# Design review: a nanobody against a Sphingomonas response regulator

The target is a response regulator from Sphingomonas, or possibly one domain of it.

Target sequence: MRNGYGNTILVVDDEERIRSIIGEHLDECGFKTVLACNGDDALLLVKKCPEIDLIITDVKMPGILNGFDFIESALASRPTLRTIIMSGFTDEAETRRHVAQRFLIKPFTMSYLENEVYGLLEIDS

Starting nanobody, numbered sequentially along the chain: QVQLVESGGGLVQAGGSLRLSCAVSGRPPPPKQNGWFRQAPGKEREFVAGIYGSVGSSYVADSAKGRFTISRDNAKNSVYLQMDSLKPEDTALYYCAAINDDIISEEPNANWFDYWGQGTQVTVSS

Computed backbone of the complex, before any changes:
């Protein structure tokens, strides 16, 4: 039985390759996935789509909002969202890692990300 | 153990085409992500193209964009690289590579791939 049934995940990354890998993997787990390629569009989706339970976002993206800014704005409007940030190793990442509930330093495996998603949603895997 | 065997290399004139094949066999189950890398003499191995996910989404390096196409035939456990509009600078030893679990990273990197073939030589004459 797929463990992701009933949960919707927003995946935000400007790189199509990464969005596709994460989106397809999470679909195989039974999640519904919503995709965005920048923080500005992602914030609109959070406002329009109350079914979104969890956000996975990259930090570095085109547009006004980086991933930290996006998560802060999303949580301001909906504090119950579960949050994961994906980041390269930077000084900003070290000082702002608390902005999201999970902070994943690239590179990592999809199996690792999947386990973090299950942990945040309190789903037995 | 996963084994990768490349074929289809050879000598071709500039502007020509060549199709490389990579047969994937062994244990554990077939890899989730496959890629092609190349290495010219005196240069580092560089990424050429990759194919990932169950639907076979692909990514091609800028140097090959518009000229090379990667594809996969899951029934035959094979990965292909179609190379069109070949240039002398495409001359290299071409390697097939694979990983069992997708890697989330900034750029495709040879260090993330677990399995490698022996390589097939492509030589493009002017």
């Amino acid at each position: 039985m797929r463990n992701g049934y009933g949960n919707t995940i927003l995946v935000v990354d400007d790189e199509e390759r990464i969005r596709s890998i994460i989106g397809e993997h999470l679909d195989e787990c039974g999640f519904k996935t919503v995709l965005a390629c920048n923080g500005d569009d992602a914030l609109l989706l959070v406002k329009k789509c109350p079914e979104i339970d969890l956000i996975i976002t990259d930090v570095k993206m085109p547009g006004i909002l980086n991933g930290f800014d996006f998560i802060e704005s999303a949580l301001a409007s909906r504090p119950t969202l579960r949050t994961i940030i994906m980041s390269g190793f930077t000084d900003e990442a070290e000082t702002r890692r608390h902005v999201a509930q999970r902070f994943l330093i690239k590179p990592f495996t999809m199996s690792y990300l999947e386990n973090e998603v299950y942990g945040l949603l309190e789903i037995d895997s | 153990q996963v084994q990768l065997v490349e074929s289809g290399g050879g000598l071709v004139q500039a502007g020509g085409s060549l199709r490389l094949s990579c047969a994937v066999s062994g244990r554990p189950p077939p890899p989730k992500q496959n890629g092609w890398f190349r290495q010219a003499p005196g240069k580092e191995r560089e990424f050429v193209a990759g194919i990932y996910g169950s639907v076979g989404s692909s990514y091609v390096a800028d140097s090959a964009k518009g000229r090379f196409t990667i594809s996969r035939d899951n029934a035959k456990n094979s990965v292909y690289l179609q190379m069109d509009s070949l240039k002398p600078e495409d001359t290299a030893l071409y390697y097939c590579a694979a990983i069992n679990d997708d890697i989330i990273s900034e750029e495709p990197n040879a260090n993330w791939f677990d399995y490698w073939g022996q390589g097939t030589q492509v030589t493009v004459s002017s």

All structures and binding outcomes here are computational predictions, and none has been measured.

## 1. S54T

Binder S54, in CDR2, hydrogen-bonds to target E24 and E28, and its backbone also bonds to E24. With threonine, predicted binding is unchanged, so the starting design remains the reference. T54 keeps the E28 and backbone bonds, suggesting that the lost side-chain bond to E24 matters little.

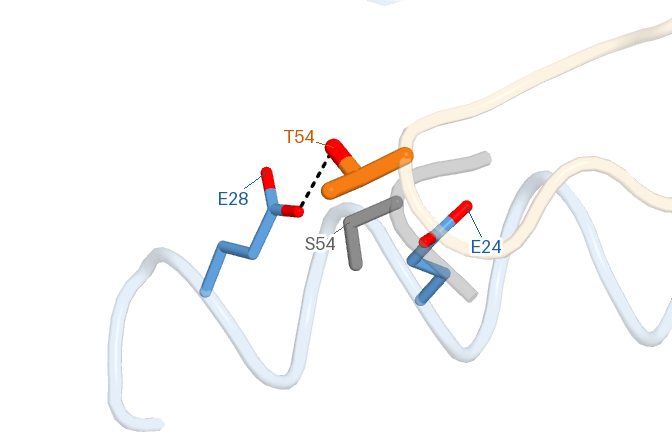
S54T beside target E24 and E28, with the old side chain gray, the new one orange and target residues blue. In every panel, a dashed line is a polar contact in that particular model; a bond that most other predictions lack is treated as absent in the text.

## 2. I104V

In CDR3, I104 sits among target I18, I21, I22, F108 and M110, with a backbone-to-backbone hydrogen bond to F108. Shortening it to valine leaves predicted affinity level. V104 loses I18 and I21 but retains the other contacts, which apparently suffice in this hydrophobic patch.

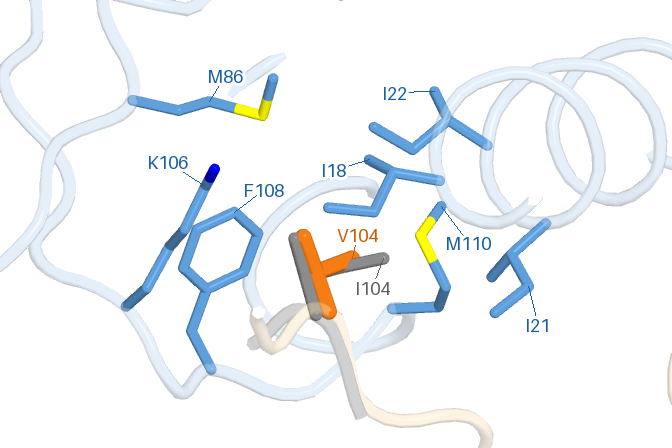
I104V among target I18, I21, I22, F108 and M110.

## 3. W112L

Leucine replaces the CDR3 tryptophan that rests against target P107. The mutant is predicted to bind about as well as the reference. L112 still reaches P107, so this contact does not require an aromatic ring.

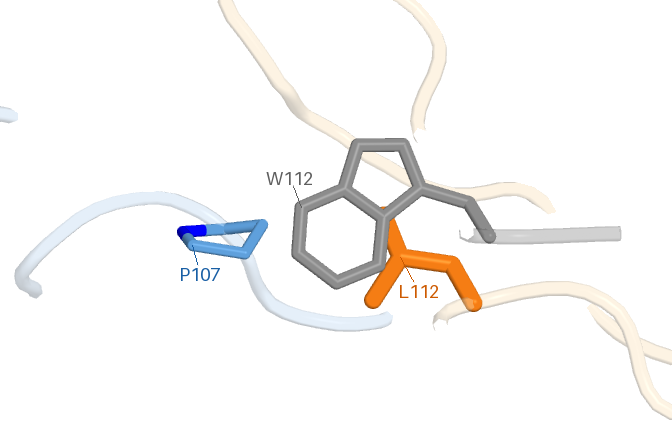
W112L next to target P107.

## 4. G53R

This edit puts a long, positively charged side chain on CDR2 G53, which only grazes target E24. Predicted binding stays about the same. Despite the nearby acid, R53 finds no lasting partner on the target.

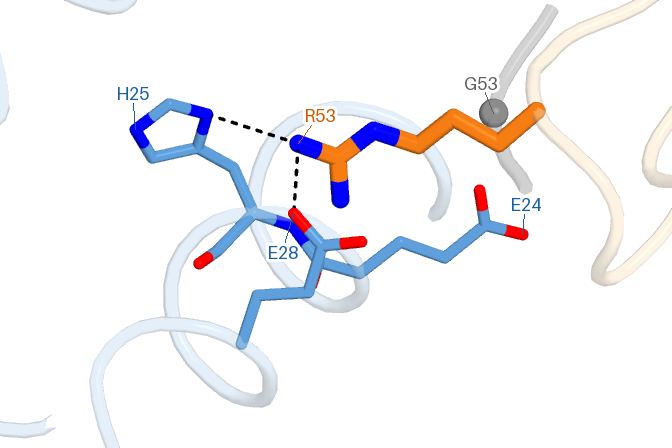
G53R with target E24, H25 and E28.

## 5. W112V

Binder W112, lying against target P107, now becomes the much smaller valine. Predicted affinity holds steady. V112 makes no consistent target contact, which, alongside the leucine result, suggests that touching P107 contributes little.

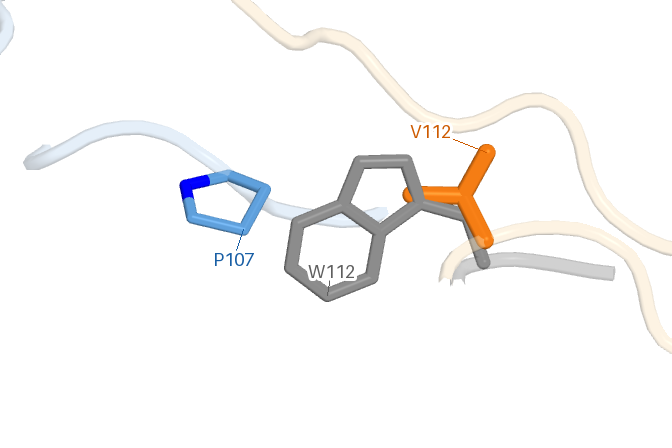
W112V and target P107.

## 6. I103N

CDR3 I103 leans on target T109. Replacing it with the polar asparagine is predicted to weaken binding, and isoleucine stays. The mutant cannot be placed reliably on the target, so its contacts are unknown. A branched, nonpolar side chain may help shape the loop between binder D102 and I104, both of which bond to the target backbone.

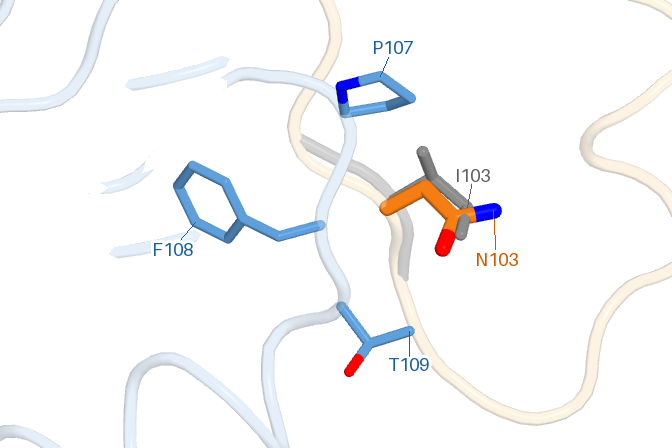
I103N near target P107, F108 and T109.

## 7. S105G

Glycine removes the side chain of CDR3 S105, whose backbone hydrogen-bonds to target R17. There is no appreciable change in predicted binding. G105 makes the same bond, so the serine hydroxyl appears dispensable.

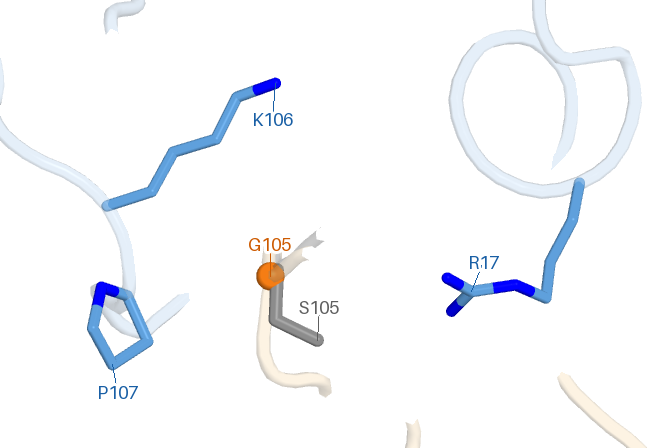
S105G with target R17, K106 and P107.

## 8. D101E

CDR3 D101 contacts target T109 and hydrogen-bonds to the side chain and backbone of target S111. Lengthening it to glutamate gives a comparable predicted binder. E101 reproduces all these interactions, so the site seems to accommodate either acid.

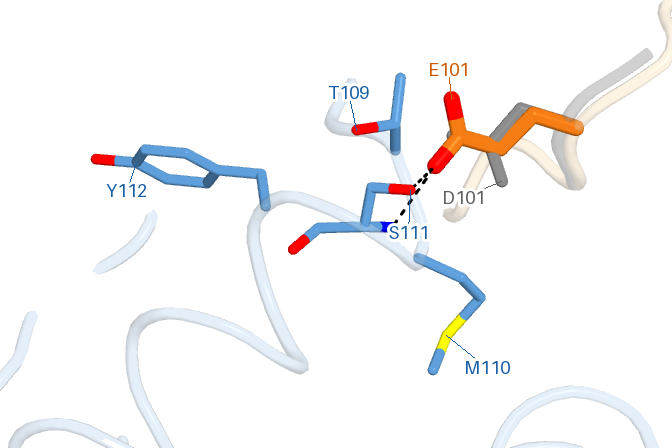
D101E beside target T109, M110, S111 and Y112.

## 9. P108E

CDR3 P108, which lies against target R17, becomes glutamate. Predicted affinity rises, and this mutant becomes the reference. E108 forms a salt bridge with R17, a charge pairing unavailable to proline and a likely source of the gain.

Other adjustments may contribute. Binder S57 gains a hydrogen bond to target S20 and binder E106 gains one to the backbone of target G88, while binder D101 loses its bond to the backbone of target S111.

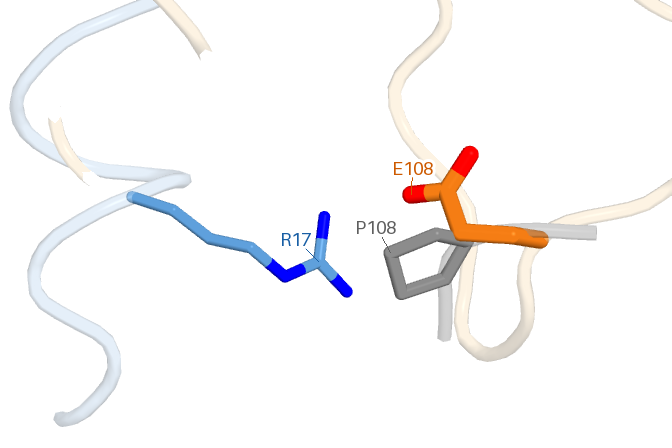
P108E next to target R17.

## 10. E106W

Tryptophan replaces CDR3 E106, which touches target G88 and K106 and hydrogen-bonds to the G88 backbone. Predicted binding is sharply reduced, and the edit is dropped. No trustworthy model of the complex emerges. Plausibly, a bulky, uncharged ring fits poorly where a carboxylate accepts a hydrogen bond beside a lysine.

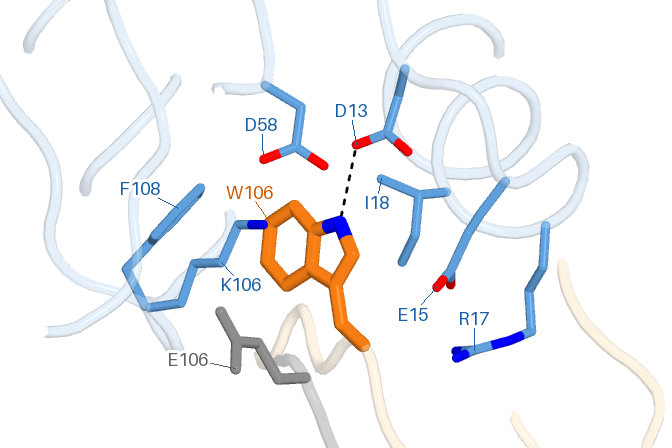
E106W amid target D13, E15, R17, I18, D58, K106 and F108.

## 11. Y52F

This edit removes the hydroxyl from CDR2 Y52, which packs against target R17 and I21. The mutant is a poorer predicted binder, so tyrosine is retained. F52 touches the same residues, and the contacts therefore do not explain why the hydroxyl matters.

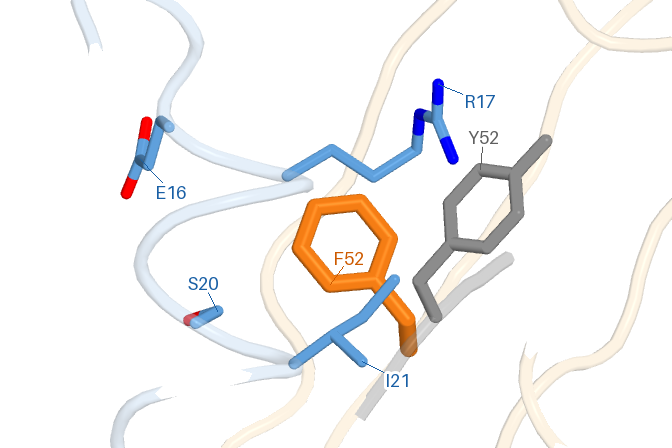
Y52F with target E16, R17, S20 and I21.

## 12. D101Y

In the reference, binder D101 touches target T109 and hydrogen-bonds to target S111. Swapping in tyrosine leaves predicted binding essentially unchanged. Y101 has no stable hold on the target, implying that the aspartate's contacts are not essential.

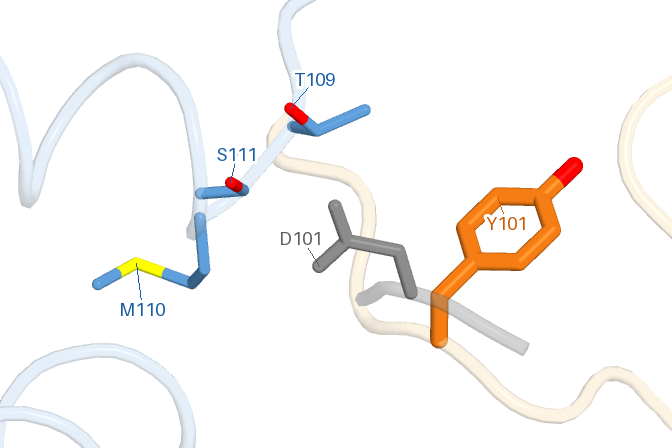
D101Y near target T109, M110 and S111.

## 13. Y59A

Alanine removes the ring of CDR2 Y59, which only brushes target R17 in the reference. Predicted affinity falls, and the edit is not kept. A59 makes no persistent target contact. So light a contact hardly accounts for the loss; the ring may also support neighbouring binder residues.

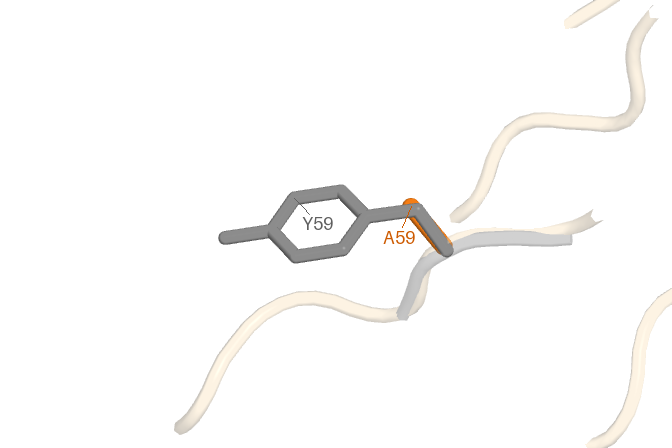
Y59A, with the old binder laid onto the new pose and no target residue close enough to draw.

## 14. S105W

Binder S105, bonded through its backbone to target R17, is enlarged to tryptophan. The edit is predicted to weaken binding, and serine stays. W105 keeps the bond and adds packing against R17, but binder E106 loses its hydrogen bond to target G88. Since glycine is tolerated here, the likely problem is bulk that disturbs the adjacent glutamate.

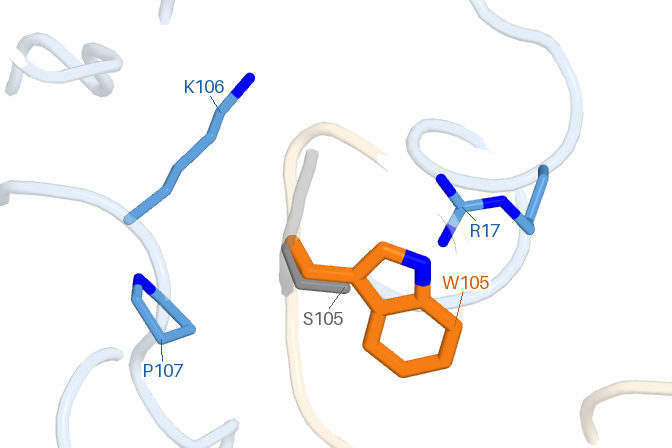
S105W beside target R17, K106 and P107.

## 15. G53M

Methionine replaces CDR2 G53, which has only a glancing contact with target E24. Predicted binding is greatly improved, and the mutant, which also carries P108E, becomes the reference.

M53 itself makes no sustained target contact, but the interface around it changes. Binder Y52 gains a hydrogen bond to target R17, and binder V55 settles against target S20 and I21. Binder S54 gives up its bonds to target E24, and binder K32 loses a salt bridge to target E28. Methionine may favor a loop arrangement that fits the target helix better. Merely replacing glycine seems insufficient, since arginine brings no gain, although that mutant lacks P108E.

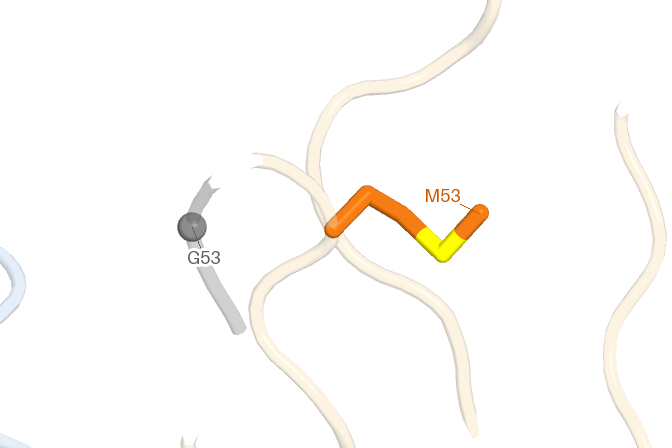
G53M, with the old binder superimposed on the new pose and no target residue near enough to show.

## 16. V55I

CDR2 V55, in contact with target S20, I21 and E24, grows to isoleucine. Predicted affinity is about the same, and the reference keeps valine. I55 touches the same residues, while binder D102 loses its packing against target M110. The extra carbon appears to offer no net benefit.

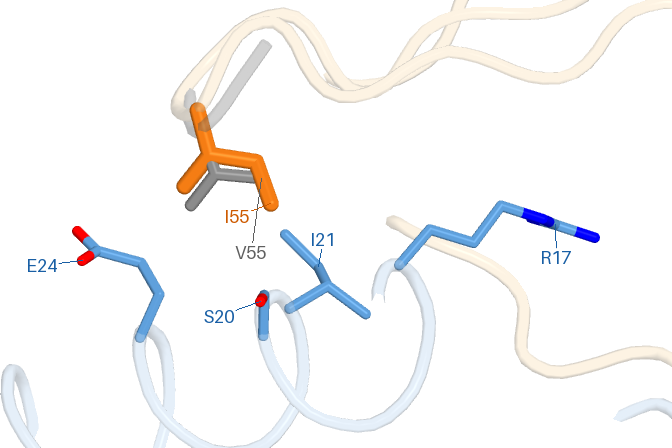
V55I with target R17, S20, I21 and E24.

## The final design and what the target wants

The best design carries G53M and P108E and is a far better predicted binder than the starting nanobody.

Final sequence: QVQLVESGGGLVQAGGSLRLSCAVSGRPPPPKQNGWFRQAPGKEREFVAGIYMSVGSSYVADSAKGRFTISRDNAKNSVYLQMDSLKPEDTALYYCAAINDDIISEEENANWFDYWGQGTQVTVSS

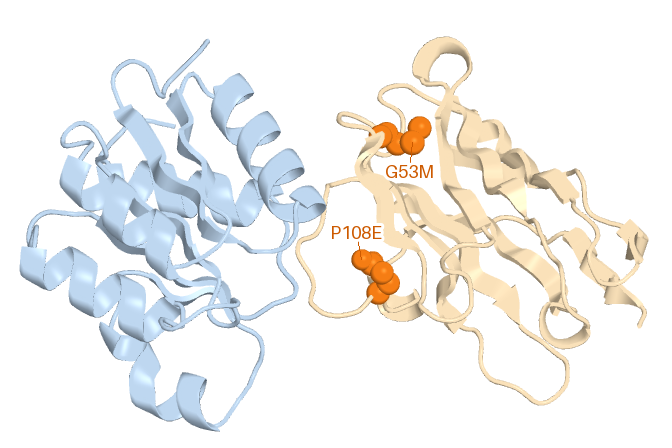
The final complex, with the target pale blue, the binder pale orange and the G53M and P108E side chains as orange spheres.

The predictions favor a CDR3 that combines hydrophobic packing with backbone pairing. Binder I104 covers target I18, I22, F108 and M110, and valine also serves there. The backbones of binder I104 and D102 bond to those of target F108 and M110, respectively. D102 also hydrogen-bonds to target H25, though no edit tests its importance. Between them, isoleucine is preferred to asparagine at binder position 103.

Near the target's basic residues, the predictions favor acids: binder E106 beside target K106 and G88, and glutamate at binder position 108. The latter's salt bridge to target R17 appears when the edit is introduced but is not among the final model's main contacts, so its lasting role is less certain.

In CDR2, the favored residues are tyrosines at 52 and 59 against target R17, valine or isoleucine at 55 against the target helix, and methionine at 53, which probably acts indirectly. Binder positions 101 and 112 tolerate varied side chains, and 54 accepts threonine, all without predicted gain. The predictions argue against tryptophan at binder position 105 and especially 106, and against removing the Y52 hydroxyl or the Y59 ring.